Client: Which surface of the target does this minibinder cover? The target is a DUF2164 domain-containing protein.

Target sequence: MTIELDKEVRKEAAASIERYFREKMDEPIGNIAAAGLLSFFLEEIGPVVYNQAVADVQERMKARLEELQARVEELDIEVHEEPFQYWRKFERPHKAK

Starting binder: GRRRRRRRRRRVLLRQKAQVEGYIRIADHIHGRLMEFETRNYDAAIANGNDSEAEDYAKIMRWAEEFFGRLLRILNQRLDEINRELAALS

The predicted pose of the binder on its target:
């Protein structure tokens, strides 16, 4: 999968690379070299970062689900509302058994 | 208790170790790919008489050597720390 950026975002990213080399490295480079480096990052690094970000989100969601399941089990609550129980109007456990 | 905490700590450290080792492999791979890419750009610029562009690619390659050198030192230092803690738990 190739990461695509808006034209204006790409322009700003290339300018940021130029600024970095000028200000932090004191070795200015031209726009062509900066744009090439940006393309390399997007083509070679972008997919790796994207896939890791997706995996991190999935792991966090799984952990949150496990926490919620544990809290439900701790409360030991089974909500059973039988719509047509003629001898009971409502039956609702409100805490652990 | 203490034995259970030791096992949990060891498991955490092994996970961190695998993660750092993965980062090292990715960094080495990207470094090599970048050097190949910029070397091709450099050679093409020289062949076309674009000395100014060739110099730009050389600047990028020098930056890459410093950046990845520093990154790998940091990652290897962290790996060494993890290995020392694992040995202490043995």
């Amino acid at each position: 999968m190739t990461i695509e950026l808006d034209k204006e975002v790409r322009k700003e990213a290339a300018a940021s690379i130029e600024r970095y080399f000028r200000e932090k490295m004191d070795e200015p480079i031209g726009n062509i070299a900066a744009a090439g480096l940006l393309s390399f990052f997007l083509e070679e690094i972008g997919p790796v970062v994207y896939n890791q970000a997706v995996a991190d989100v999935q792991e966090r969601m799984k952990a949150r689900l496990e926490e919620l399941q544990a809290r439900v089990e701790e409360l030991d609550i089974e909500v059973h509302e039988e719509p047509f129980q003629y001898w009971r109007k409502f039956e609702r456990p409100h805490k652990a058994k | 208790g203490r034995r259970r905490r030791r096992r949990r700590r060891r498991r955490v450290l092994l996970r961190q170790k695998a993660q750092v080792e993965g980062y090292i492999r990715i960094a080495d791979h990207i470094h090599g790919r970048l050097m190949e890419f910029e070397t091709r750009n450099y050679d093409a610029a020289i062949a076309n008489g674009n000395d100014s562009e060739a110099e730009d690619y050389a600047k990028i390659m020098r930056w890459a050597e410093e950046f990845f050198g520093r990154l790998l030192r940091i990652l290897n230092q962290r790996l060494d720390e993890i290995n020392r803690e694992l040995a202490a738990l043995s």

Consultant: A largely hydrophobic helical surface and an adjoining loop. The binder's first helix lies against target G36, F40, E44, I45 and V48. Its second covers target Y20, F21, M25, A33, L37 and the loop from E27 to G30. All structures and binding effects here come from a computer model, not from measurement.

Client: In the first round, will the target be bound less tightly after the binder mutation D56I?

Consultant: Yes, far less tightly, by prediction. Binder D56 rests against target I29 and A33 and hydrogen-bonds to the G30 backbone. Isoleucine's side chain cannot make that bond, which may be why the variant has no reliable placement.

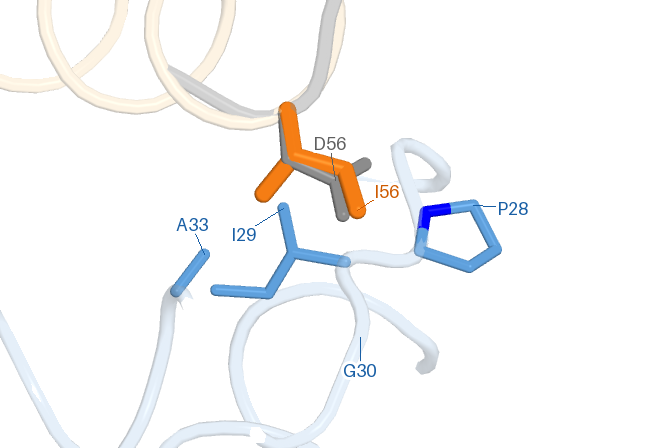
D56I laid onto the earlier pose, with the old side chain gray, the new one orange, and target P28, I29, G30 and A33 blue. Dashes in these pictures mark polar contacts in a single prediction; the discussion ignores those that don't recur across predictions.

Client: Does I30E+I60M improve affinity?

Consultant: No, predicted affinity drops sharply, and the binding mode becomes uncertain. Binder I30 touches target F40 and I45, while binder I60 sits among target F21, I29, A33 and L37. Burying a charge could be costly, as could a longer, flexible methionine.

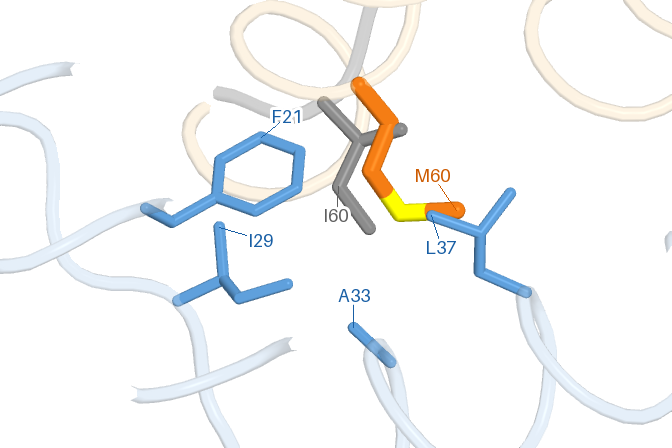
I60M with target F21, I29, A33 and L37.

Client: How does L71W+L75H stack up against the starting binder?

Consultant: Ahead on predicted binding, so it becomes the parent sequence, the base for further mutations. Neither second-helix position touches the target consistently before or after, so their contacts don't explain the gain.

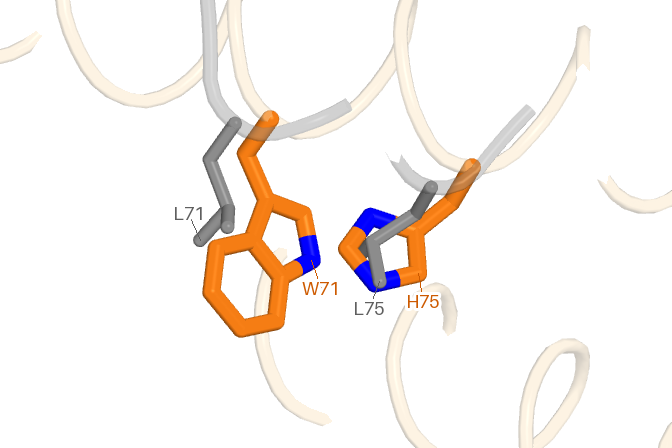
L71W+L75H, with no target residue near enough to draw.

Client: After F37Y+K59Q, does binding go down?

Consultant: Yes, it goes down in the model. Binder Y37 keeps phenylalanine's contacts with target G36 and F40, adding a hydrogen bond to the G36 backbone. Binder Q59 bonds to the backbone of target E27 instead of P28. Binder E55 now lies near target E27, so repulsion may outweigh the added bond.

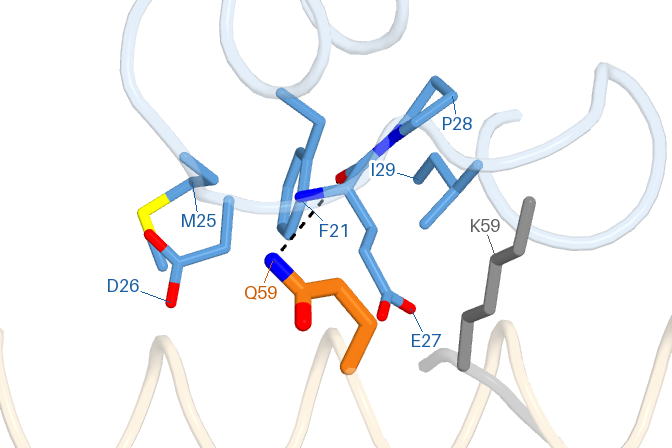
K59Q with target F21, E27, P28 and I29.

Client: Does I30F+R33H+I60T strengthen the binder's hold?

Consultant: No, predicted binding gets much weaker, with no dependable pose. Binder R33 normally lies on target F40 and forms a salt bridge with E44, which mostly neutral histidine is unlikely to preserve. Making one interface isoleucine bulkier and the other smaller and polar may also hurt.

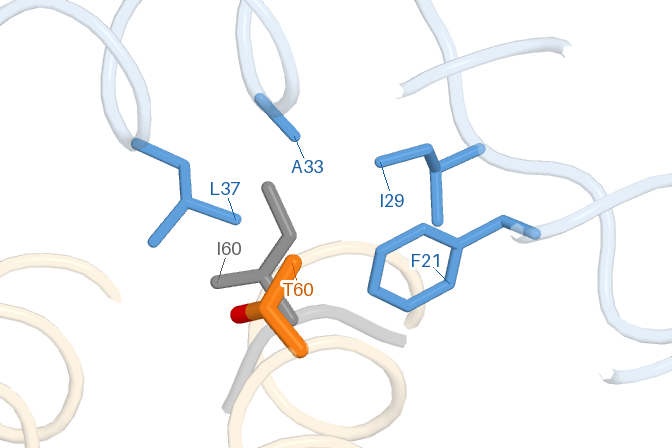
I60T with target F21, I29, A33 and L37.

Client: Will the target be held less tightly after F37S+E38M+W63L?

Consultant: Yes, much less tightly in the prediction, which settles on no clear complex. Binder E38 only grazes target L37, but binder F37 covers target G36 and F40, and binder W63 meets target Y20, F21, M25 and F41. Removing both aromatic side chains probably sacrifices too much packing.

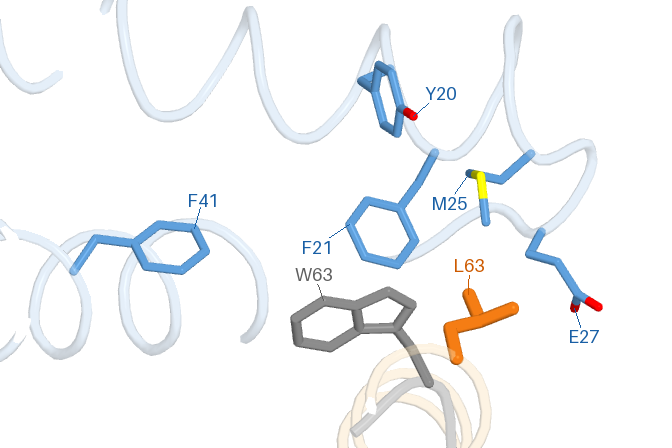
W63L with target Y20, F21, M25 and F41.

Client: Can you tell me whether L34F+E38A+K59Q improves affinity?

Consultant: Computed affinity drops steeply. In the parent sequence, these positions touch target F40, the edge of L37 and the loop, respectively. The variant cannot be placed with confidence, so the cause is unresolved.

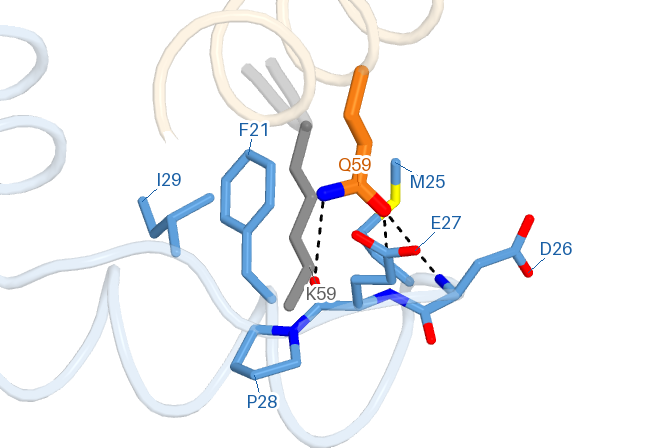
K59Q beside target F21, M25 and loop residues E27 to I29.

Client: How does I26T+E55R+W63F compare with the parent sequence?

Consultant: Far ahead on predicted binding, and all three mutations carry forward. Binder T26 touches target V48, where the parent sequence's I26 has no stable contact, while position 55 stays off the interface. Binder F63 loses tryptophan's hydrogen bond to target Y20 but keeps its hydrophobic neighbors and adds L37, suggesting the smaller ring fits well. Farther away, binder R5 and R15 gain salt bridges to target E74 and E59, and binder R8 meets target A70. No single mutation can take the credit.

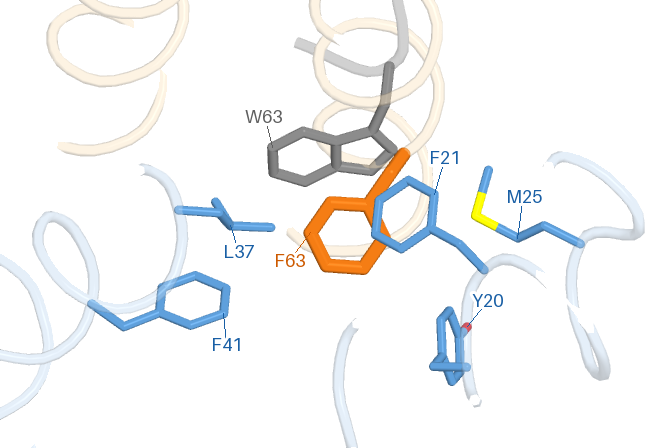
W63F with target Y20, F21, M25, L37 and F41.

Client: Does binding fall after R5E+L34Y?

Consultant: Yes, it is predicted to fall. Reversing binder R5's charge removes its salt bridge to target E74. Binder Y34 keeps target F40 but loses leucine's contact with L37, and binder I30 leaves target F40 and I45. Either charge or disturbed packing could be responsible.

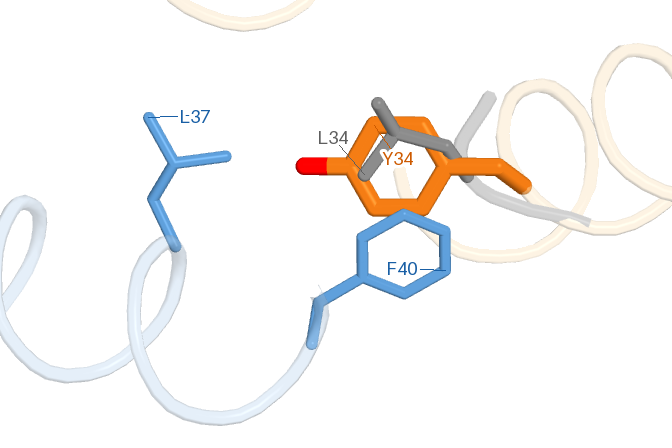
L34Y with target L37 and F40.

Client: Does R4Y+R15H+F63M strengthen binding?

Consultant: No, modelled binding gets far weaker. Binder position 4 has little contact to lose, but H15 gives up arginine's salt bridges to target E59 and E66. Binder M63 retains target F21 and M25 while losing Y20, L37 and F41, suggesting methionine fills that pocket less well than a ring.

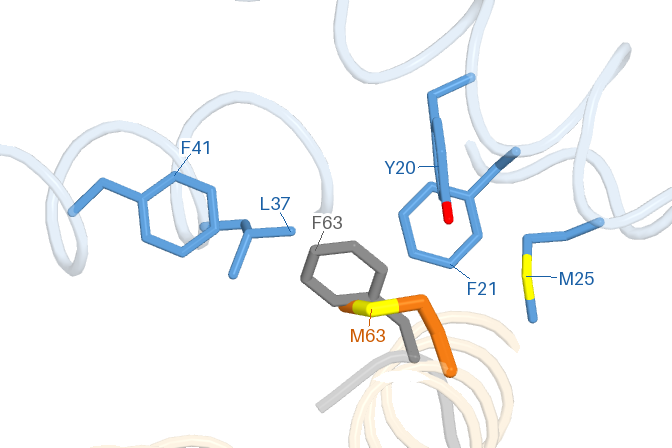
F63M with target Y20, F21, M25, L37 and F41.

Client: Will the target be bound less tightly after R9P+K59E+R62I?

Consultant: Yes, far less tightly, the model predicts, and no convincing pose emerges. Binder K59 lies against target E27, and binder R62 forms a salt bridge with it. Removing both positive charges and adding a negative one probably repels that loop. Binder R9 has no lasting contact, but proline could break its helix.

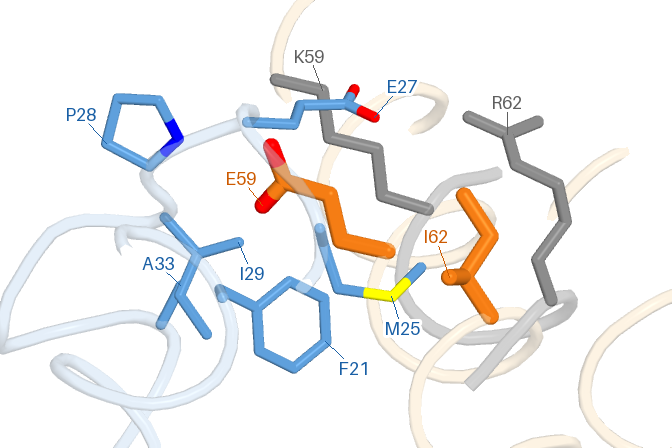
K59E+R62I with target F21, M25, E27, P28 and I29.

Client: Does affinity improve with I30L?

Consultant: Yes, predicted affinity improves, and this becomes the parent sequence. Binder L30 keeps target I45 and V48 and trades F40 for E44, while binder W71 gains target V49. Leucine is similarly hydrophobic but branches farther from the backbone, which may let the helices nest better.

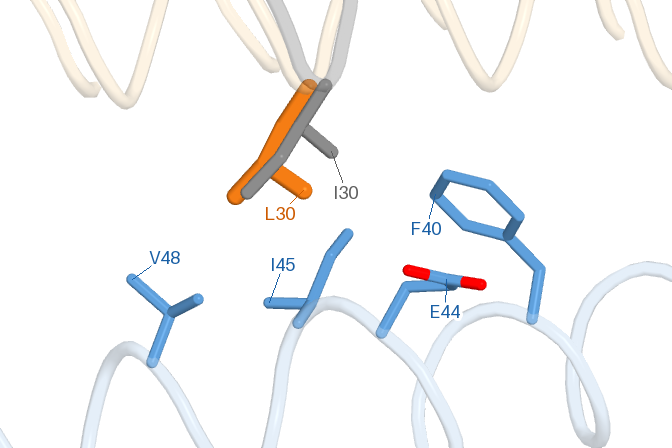
I30L with target F40, E44, I45 and V48.

Client: Where does Q16R+L34F+K59Q stand against the parent sequence?

Consultant: Behind it on predicted binding. Binder R16 replaces a hydrogen bond to target E59 with a salt bridge, and binder Q59 still holds the loop. Binder F34 keeps target L37 and F40, but binder L30 loses target E44 and I45, and binder R33 slips off target F40. The larger ring may displace its neighbors.

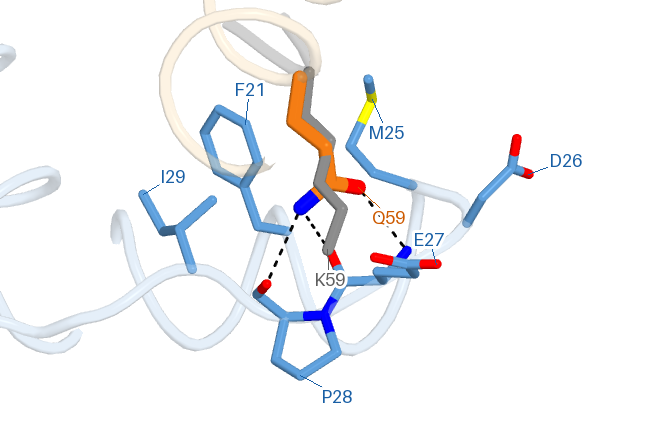
K59Q with target F21, E27, P28 and I29.

Client: After E53L, does binding go down?

Consultant: No, it stays about level in the model, and the parent sequence is unchanged. Binder E53 only brushes target I32, whereas leucine packs against it. That added contact at the rim apparently contributes little.

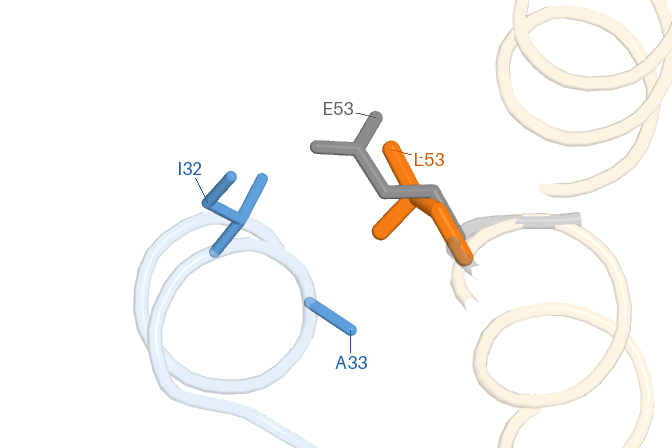
E53L with target I32 and A33.

Client: Does Y23H+L34F+K59Q strengthen the hold on the target?

Consultant: No, binding is expected to weaken. Binder H23 keeps tyrosine's hydrogen bond to target D56 and contact with Q52, but no longer packs against D56. Binder F34 keeps its partners, yet binder R33 again leaves target F40. Binder Q59 and I60 lose target I29, and binder R55 replaces R62 in pairing with target E27. These losses may add up.

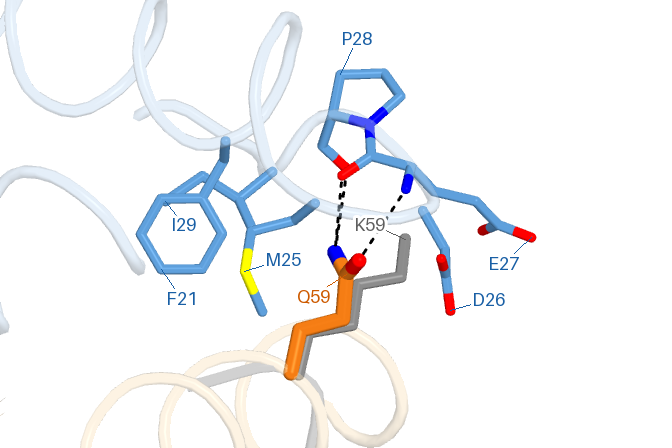
K59Q near target F21, M25, E27 and I29.

Client: Will Y23L+L34E loosen binding?

Consultant: Yes, greatly, by prediction, leaving no trustworthy pose. Leucine cannot reproduce binder Y23's hydrogen bond to target D56, and binder E34 would put a charge against hydrophobic target L37 and F40. Both are plausible causes.

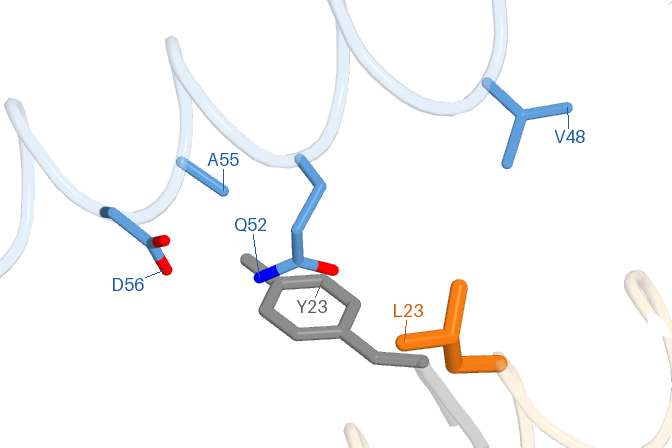
Y23L with target V48, Q52, A55 and D56.

Client: Does Q16R+K59Q improve affinity?

Consultant: No, predicted affinity is roughly steady, so the parent sequence stays. Binder R16 and R78 gain salt bridges to target E59 and D56. Binder Q59 bonds to target E27's backbone, but binder R62 loses its bridge there, so gains and losses may cancel. Adding L34F to this pair gives the earlier, poorer variant, which implicates phenylalanine in that round.

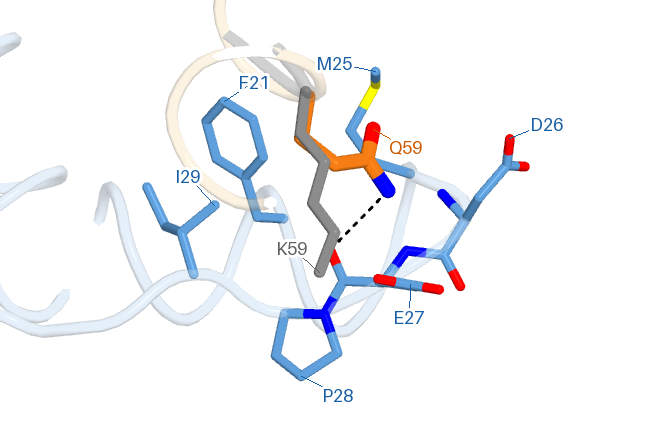
K59Q with target F21, E27, P28 and I29.

Client: How does Y23N+T26H stack up against the parent sequence?

Consultant: Far behind on computed binding. Binder N23 loses tyrosine's contacts with target Q52 and D56, and binder H26 scarcely reaches target V48, where threonine sits closely. Binder R8 and R15 also lose packing, suggesting a shift along the first helix.

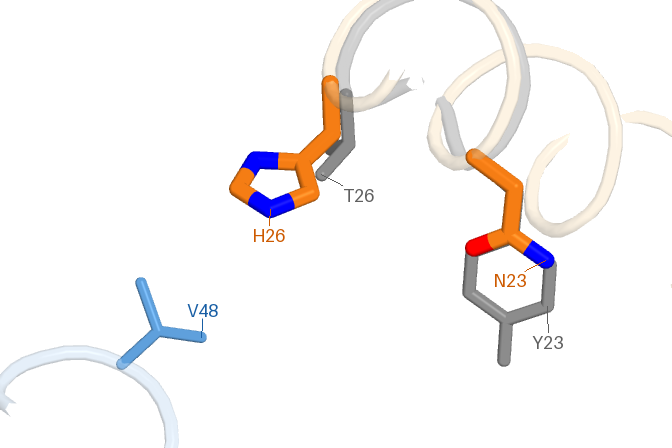
Y23N+T26H with target V48, the old binder laid onto the new pose.

Client: Which design is best overall?

Consultant: The one carrying I26T+I30L+E55R+W63F+L71W+L75H. It has a confidently modelled interface and is predicted to bind far better than the starting binder.

Final sequence: GRRRRRRRRRRVLLRQKAQVEGYIRTADHLHGRLMEFETRNYDAAIANGNDSEARDYAKIMRFAEEFFGRWLRIHNQRLDEINRELAALS

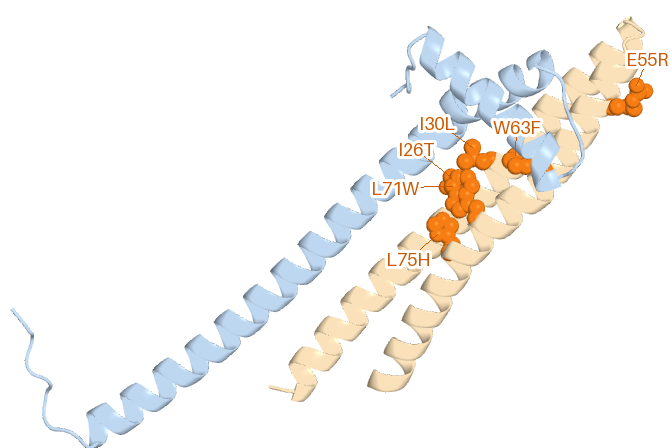
The final complex, with the target pale blue, the binder pale orange and side chains that differ from the start as orange spheres.

Client: What does this target want from a binder?

Consultant: The predictions favor a closely fitted hydrophobic center. That means binder leucine at 30 against target I45 and V48, leucine at 34 and phenylalanine at 37 over target F40, isoleucine at 60 by target F21 and L37, and an aromatic ring at 63 beside target Y20 and F41. Binder T26, F67 and W71 extend this patch.

Around it, they favor hydrogen bonds from binder D56 to the target's G30 backbone and from binder Y23 to target D56, with binder R8, R15, R33 and R62 facing target glutamates. Binder position 59 suits lysine, though glutamine is tolerated alongside R16.

They disfavor designs with acidic residues at binder 30, 34 or 59, rings at 34, isoleucine at 56, or no ring at 23, 37 or 63. Most of those mutations come in combinations, so the firmest predicted preferences are aspartate over isoleucine at 56, leucine over isoleucine at 30, and leucine over phenylalanine at 34.